Target: the ArnR1-like winged helix-turn-helix domain-containing protein from Capnocytophaga.

Target sequence: MLLEEKIYLLQLIRDVNKGEEVSIPSIDRRIIRKYPEIIYQGKLKMYLSDLEEEGYLAFVDAITLQLTQKGKDCLTLYKPQQE

Starting nanobody, numbered sequentially along the chain: QVQLQESGGGLVQPGGSLRLSCAASGFTSSIKVMRWYRQAPGEEREFVAFIIVSDDSTNYADSVKGRFTISRDNGKNTLYLQMNSLKPEDTAVYFCVARFSWLSESWGQGTQVTVSS

Structure prediction before any mutation:
């Protein structure tokens, strides 16, 4: 998973309901538009599971995500332009 | 691989308090999220609260916000639910749940809470 894909997924989850109890169906269409291979090659659950193991999010049930404080901090610290 | 045992349920008057405990044993390092659910007779199970193990962030059902507090005991793998200002509507069997992944979770057997005068 590329850094830009990781940041996009975390930003997308944050932008839906402030990263609280975000359903995977609620974000699928936006992922298809930006990174269609993530959906069409069946990579989404693998990428989300990797993010959970790294501590950026949690599966609160089989299809519902919660952004962790580490995930929120990652987005706050990520500045593509400094200065 | 993870066993959950709830305790602390009982009979209490309206406005009273109870503290539920859930002791986790086995391969507890795999737990990502812990949750409380409840179920009254003839009703579907209702989400109560969850805590994310990695950062202790919490969330609550609207019906219990401000009255219930979910927490964990450092070093004992014990989940708590402090229940204050109890109402008859809180009468239910309360279940502890540990989640390991998007596919995998374990449930306790439940503890009865009865709020009645």
């Amino acid at each position: 998973m590329l850094l830009e894909e990781k940041i996009y997924l975390l930003q997308l989850i944050r932008d839906v309901n402030k990263g609280e109890e975000v359903s995977i169906p609620s974000i699928d269409r936006r992922i298809i538009r930006k990174y269609p291979e993530i959906i069409y090659q069946g990579k989404l659950k693998m990428y989300l599971s990797d993010l959970e193991e790294e501590g950026y999010l949690a599966f609160v049930d089989a299809i519902t995500l919660q952004l962790t404080q580490k995930g929120k901090d990652c987005l706050t610290l990520y500045k593509p332009q400094q200065e | 691989q993870v066993q959950l045992q709830e305790s602390g349920g009982g009979l209490v008057q309206p406005g009273g308090s109870l503290r539920l405990s859930c002791a986790a044993s086995g391969f507890t390092s795999s737990i990502k999220v812990m949750r409380w659910y409840r179920q009254a007779p003839g009703e579907e199970r209702e989400f109560v609260a969850f805590i994310i193990v990695s950062d202790d962030s919490t969330n609550y059902a609207d019906s219990v916000k401000g009255r219930f507090t979910i927490s964990r005991d450092n070093g004992k793998n014990t989940l708590y639910l402090q229940m204050n200002s109890l109402k008859p509507e809180d009468t239910a069997v309360y279940f502890c749940v540990a989640r390991f992944s998007w596919l995998s979770e374990s449930w306790g057997q439940g503890t009865q809470v009865t709020v009645s005068s």

All structures here were computed, so every effect on binding is a prediction rather than a measurement.

## Design 1: F50R, R99H, W102Y

Together, the binder substitutions F50R, R99H and W102Y were likely to be highly detrimental to binding. F50 had rested against target E21, V60 and Q66, R99 had hydrogen-bonded to the backbone of target F59, and W102 had touched target K45 and F59. The variant could not be placed reliably, and no single substitution could be blamed. The starting nanobody remained the parent sequence.

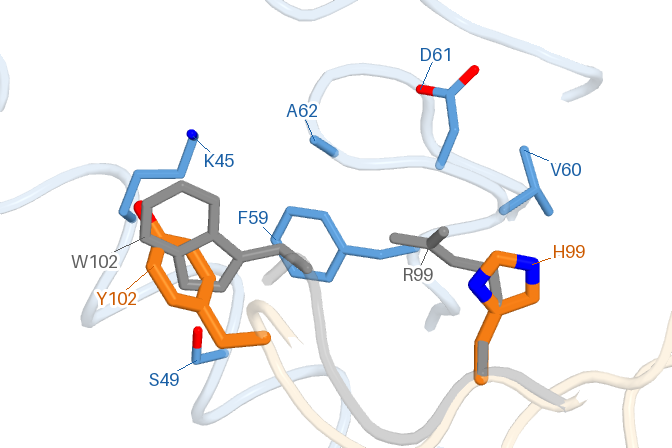
W102Y and R99H overlaid on the parent pose near target K45, F59 and D61, with old side chains gray, new ones orange and target residues blue. Dashes in these pictures mark polar contacts in a single prediction; some don't hold up in repeat predictions, and the text doesn't count them.

## Design 2: I52H, S54L, W102I

When introduced together, I52H, S54L and W102I severely impaired predicted binding and were dropped. In CDR2, I52 had lain against target A58 and Q66, while S54 only grazed target T68. No dependable pose emerged. A polar ring at 52 may have fitted poorly, but the other changes confounded that reading.

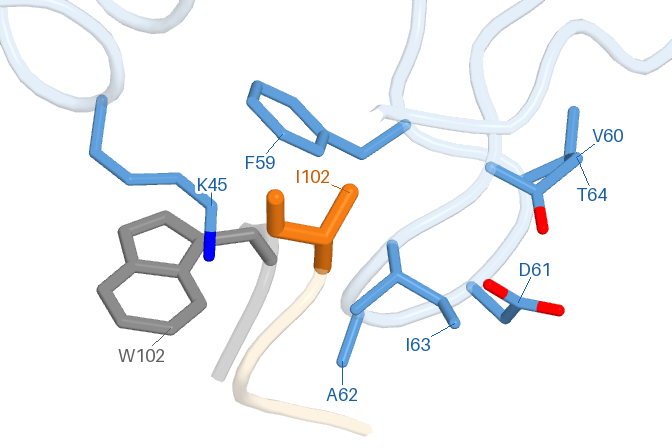
W102I overlaid on the parent pose near target K45, F59 and A62.

## Design 3: I52L

Predicted affinity after I52L was greatly reduced, and the parent sequence stood. The binding mode became uncertain, although leucine is as large and hydrophobic as isoleucine. The two branch at different carbons, which suggested that shape mattered beside target A58 and Q66.

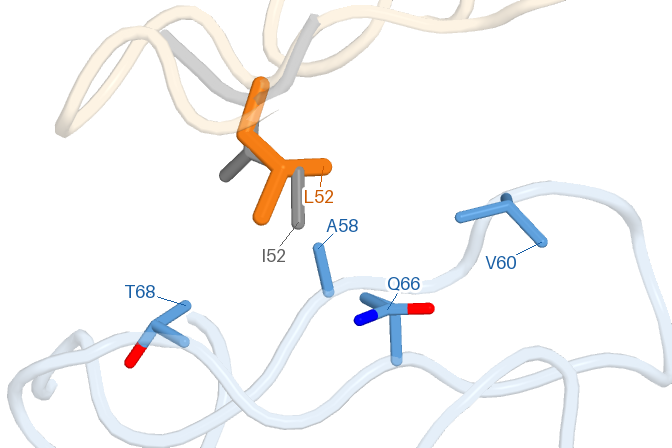
I52L with target A58, V60, Q66 and T68.

## Design 4: K32F

K32F was likely to be very harmful to binding and was rejected. In CDR1, K32 had touched target E52 and formed a salt bridge with E53. Phenylalanine offered these acidic helix residues no countercharge, plausibly explaining why the complex was no longer well defined.

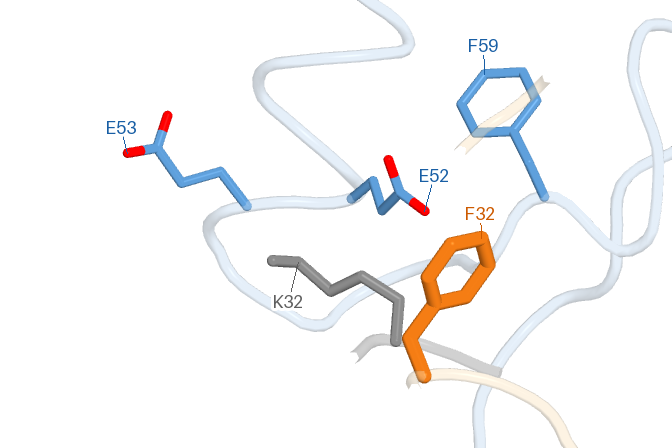
K32F with target E52, E53 and F59.

## Design 5: R35N, R99S

Introducing R35N and R99S sharply impaired modelled binding, so neither was kept. Both arginines had touched target V60 and hydrogen-bonded to the target's backbone, R35 at V60 and R99 at F59. The shorter replacements probably could not reach that strand, and the pose became unreliable.

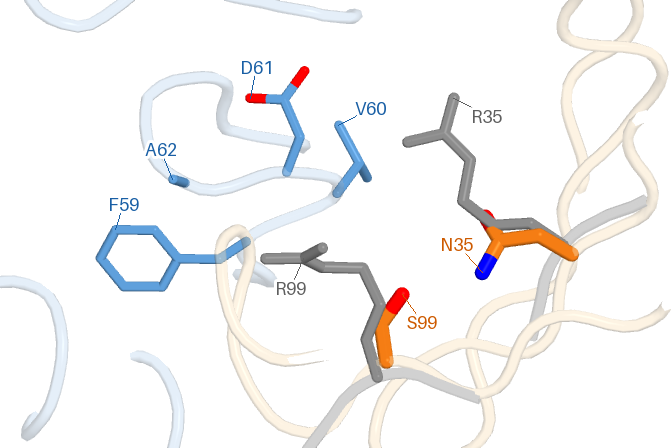
R99S and R35N overlaid on the parent pose near target F59, V60 and D61.

## Design 6: R35G

Expected affinity after R35G alone was far lower, with no trustworthy pose, and the parent sequence was retained. Glycine removed the entire side chain that had bonded to target V60. Losing this one CDR1 arginine was thus enough to unsettle the model.

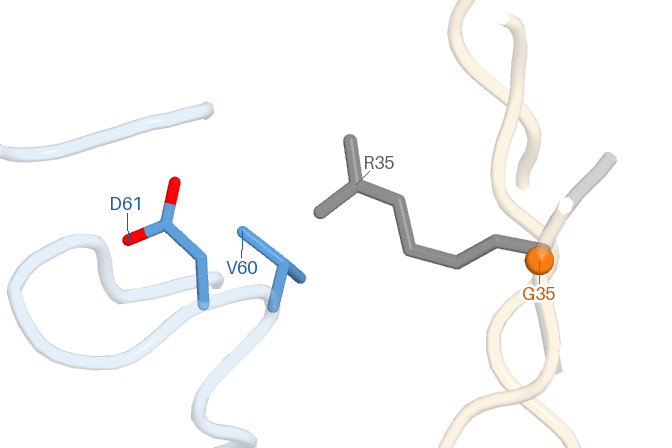
R35G with target V60 and D61.

## Design 7: W102M

W102M was likely to benefit binding, and it entered the parent sequence. At this CDR3 position, methionine met the same target residues as tryptophan, K45 and F59. The contacts did not explain the gain, though a flexible chain may have settled between them more easily than a rigid ring.

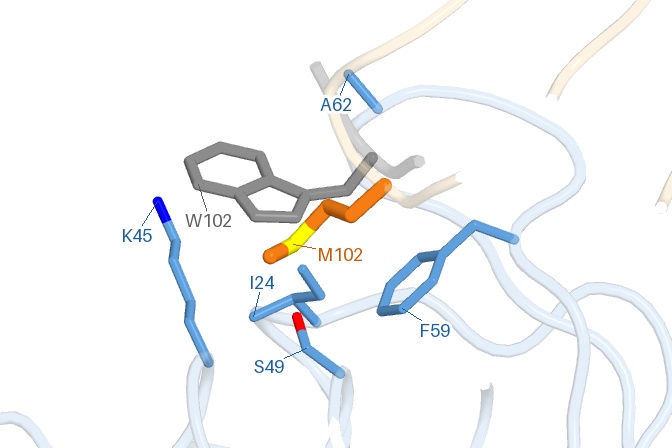
W102M with target I24, K45, F59 and A62.

## Design 8: R35K, M102R, L103D

When introduced together, R35K, M102R and L103D improved predicted binding, and all were carried forward. K35 preserved the hydrogen bond to the backbone of target V60, but gave up arginine's side-chain packing there and a salt bridge to target D61 seen in the parent. Binder V33 also lost contact with V60.

R102 still lay along target K45 and F59 and now reached A62, which D103 also brushed. Arginine's long stem may have done methionine's job, despite bringing a positive charge close to K45. No substitution could be credited alone.

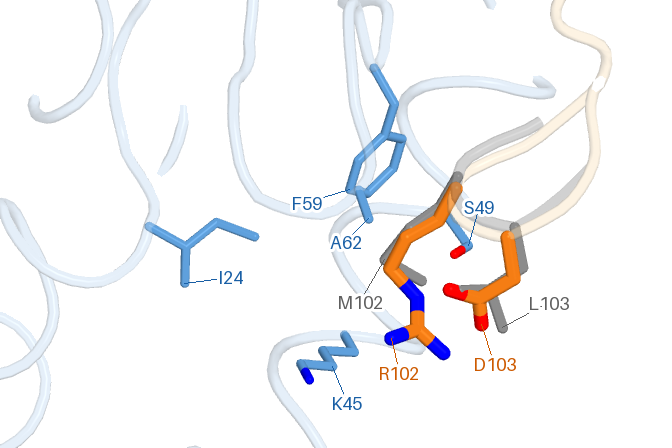
M102R and L103D with target K45, F59 and A62.

## Design 9: D103Q

Predicted affinity after D103Q was essentially unchanged, and the parent sequence kept aspartate. Glutamine lost the faint contact with target A62 and found no stable replacement. The negative charge at this peripheral CDR3 position apparently contributed little.

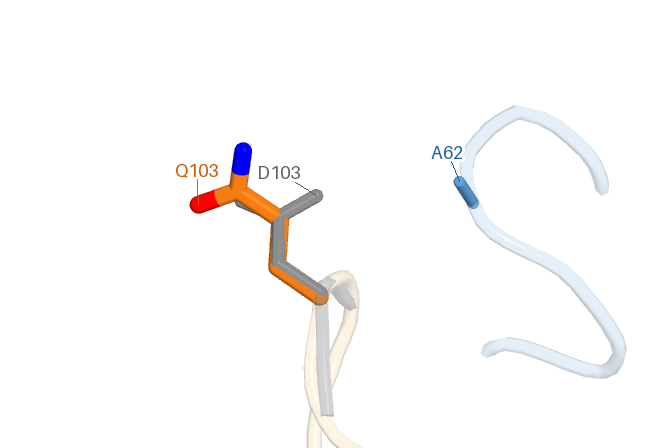
D103Q with target A62.

## Design 10: D55I

D55I was likely to be strongly detrimental to binding and was discarded. In CDR2, D55 had nestled against target Q69 and hydrogen-bonded to its backbone. An isoleucine side chain cannot make such a bond, a probable reason why no convincing pose remained.

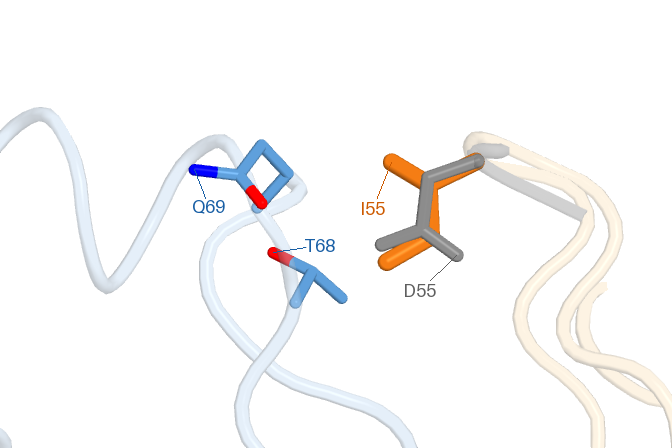
D55I overlaid on the parent pose near target T68 and Q69.

## Design 11: S29G, I52L, S101G

Introducing S29G, I52L and S101G impaired predicted binding, leaving the parent sequence in place. L52 retained target Q66 but lost A58. Position 29 stayed clear of the target, and G101 skimmed target E52 and F59 as serine had. The lost contact echoed Design 3, though the glycines might also have loosened their loops.

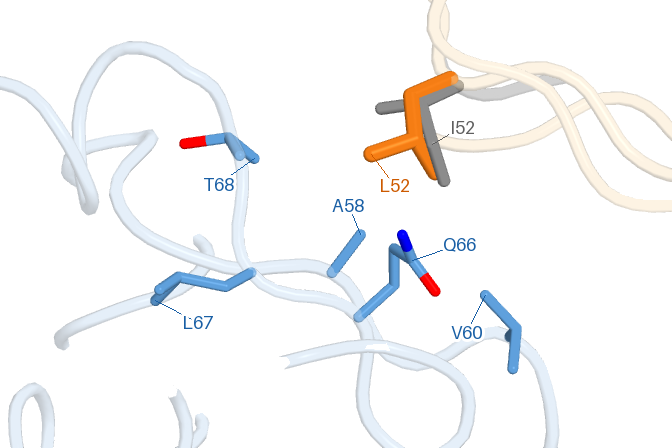
I52L with target A58, Q66 and T68.

## Design 12: K35H, S101F

Modelled affinity after K35H and S101F was much reduced, and both were set aside. The variant had no well-supported pose. Histidine may have fallen short of lysine's bond to the backbone of target V60, or phenylalanine may have crowded the spot where serine sat near target E52 and F59.

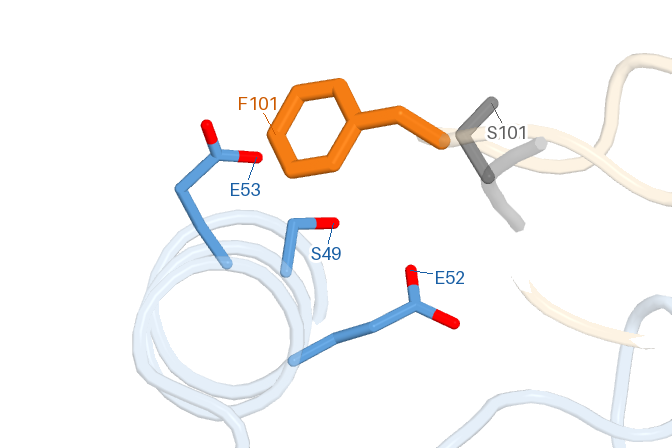
S101F with target S49, E52 and E53.

## Design 13: K35R, S101G

K35R with S101G was likely to be very damaging to binding, and neither was adopted. Yet R35 still bonded to the backbone of target V60, and G101 kept its light contacts with target E52 and F59. The contacts left the drop unexplained. Both designs containing S101G fared worse, but neither isolated it.

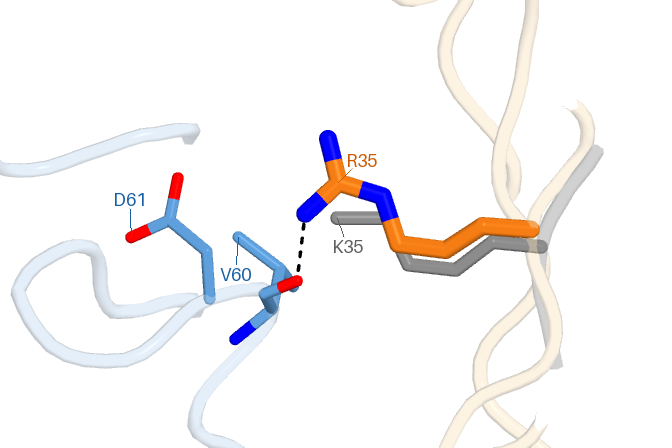
K35R with target V60 and D61.

## Design 14: D55H, N59K, R102Q

When introduced together, D55H, N59K and R102Q greatly impaired expected binding and were rejected. They replaced the hydrogen-bond partners of target Q69 and E21, respectively, and the arginine spanning target K45, F59 and A62. Any potential attraction between binder K59 and target E21 was not enough to yield a credible pose.

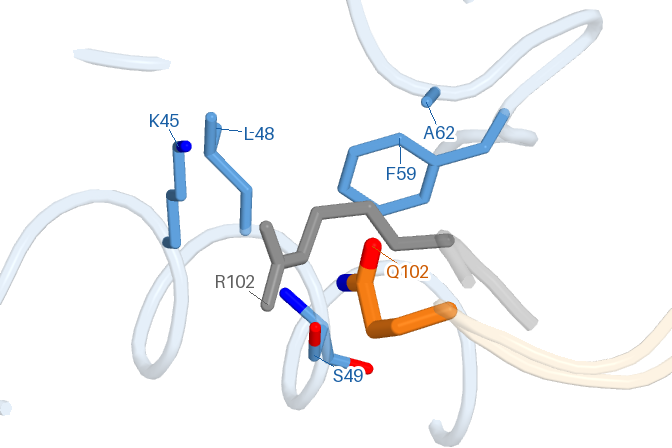
R102Q overlaid on the parent pose near target K45, F59 and A62.

## Design 15: F50L, I52L, F100Y

Predicted affinity after F50L, I52L and F100Y fell steeply, so the parent sequence stayed. L50 held target V60 but lost E21 and Q66, while L52 kept target A58 and traded Q66 for T68. Y100 lost phenylalanine's marginal contacts with target E52 and E53. Both CDR2 positions had let go of Q66, suggesting that the original pair covered this strand better.

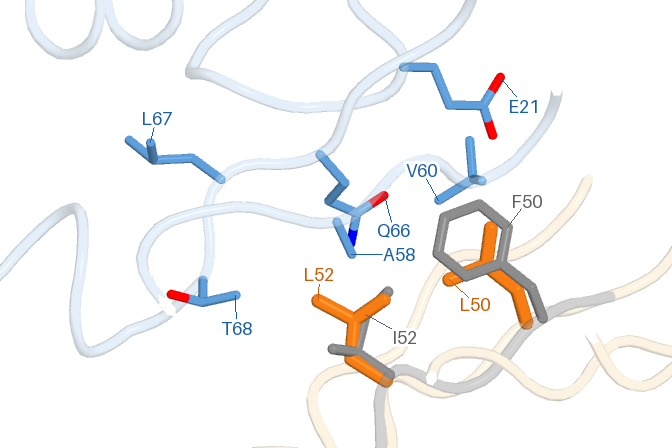
I52L and F50L with target E21, A58, V60, Q66 and T68.

## Design 16: S101H

S101H was likely to be highly unfavorable for binding and was not kept. Histidine still grazed target E52 but no longer F59. So small a contact change hardly explained the result; serine may instead have supported the shape of CDR3.

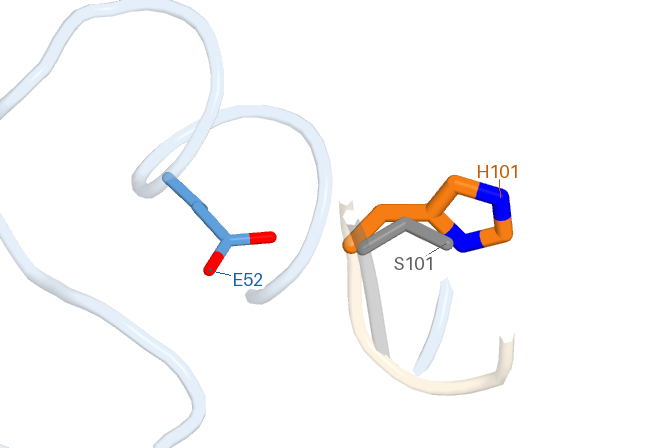
S101H with target E52.

## Design 17: N59Q, D103L

Introducing N59Q and D103L improved predicted binding, and both joined the parent sequence. In CDR2, N59 had hydrogen-bonded to target E21; the longer Q59 bonded to E20 while leaning against E21. The restored L103 only brushed target A62, as aspartate had.

Elsewhere, binder V33 regained target V60, and R102 added a hydrogen bond to the backbone of target A62. Glutamine's reach was a plausible advantage, but its effect was not separated from leucine's.

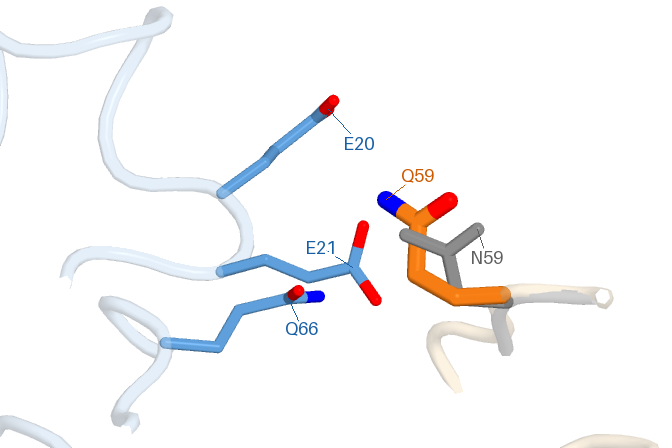
N59Q with target E20, E21 and Q66.

## Design 18: I52Y, Q59N, R99H

Expected affinity after I52Y, Q59N and R99H was drastically reduced, and none was retained. Tyrosine added bulk beside target A58 and Q66, asparagine shortened the link to target E20, and histidine replaced an arginine bonded to the backbone of target F59 and D61. Any of these could have left the pose unresolved.

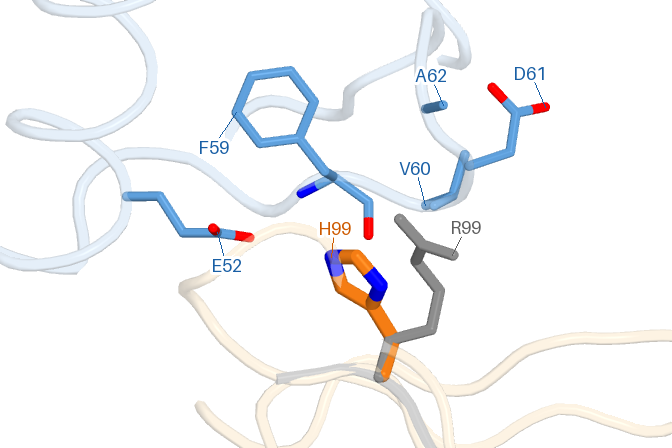
R99H overlaid on the parent pose near target F59, V60 and D61.

## What the predictions favored

Design 17 was the best overall, differing from the start by R35K, N59Q and W102R. Its interface was modelled with confidence, and its predicted binding was far better.

Final sequence: QVQLQESGGGLVQPGGSLRLSCAASGFTSSIKVMKWYRQAPGEEREFVAFIIVSDDSTQYADSVKGRFTISRDNGKNTLYLQMNSLKPEDTAVYFCVARFSRLSESWGQGTQVTVSS

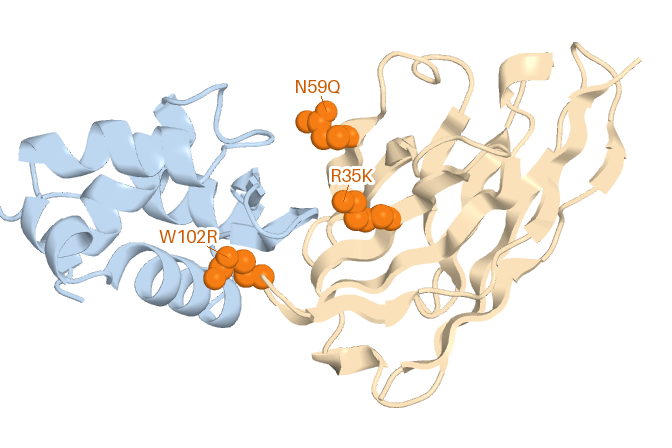
The final complex, with the target pale blue, the binder pale orange and side chains that differ from the start as orange spheres.

The predictions favored long, basic side chains at binder positions 35 and 99, where K35 and R99 hydrogen-bonded to the backbone of the target's F59–D61 strand. Hydrophobic V33, F50 and β-branched I52 together covered target A58, V60 and Q66. Around this center, the binder used a positive K32 for target E53, a hydrogen-bonding D55 for target Q69, and a long, polar Q59 for target E20 and E21. Flexible methionine or arginine suited position 102, against target K45 and F59, while position 103 appeared tolerant.

The models argued against removing the side chain at 35, putting leucine at 52, making 32 or 55 hydrophobic, and replacing the small serine at 101. Replacing F50 or R99 also accompanied large predicted losses, although only in combination with other substitutions.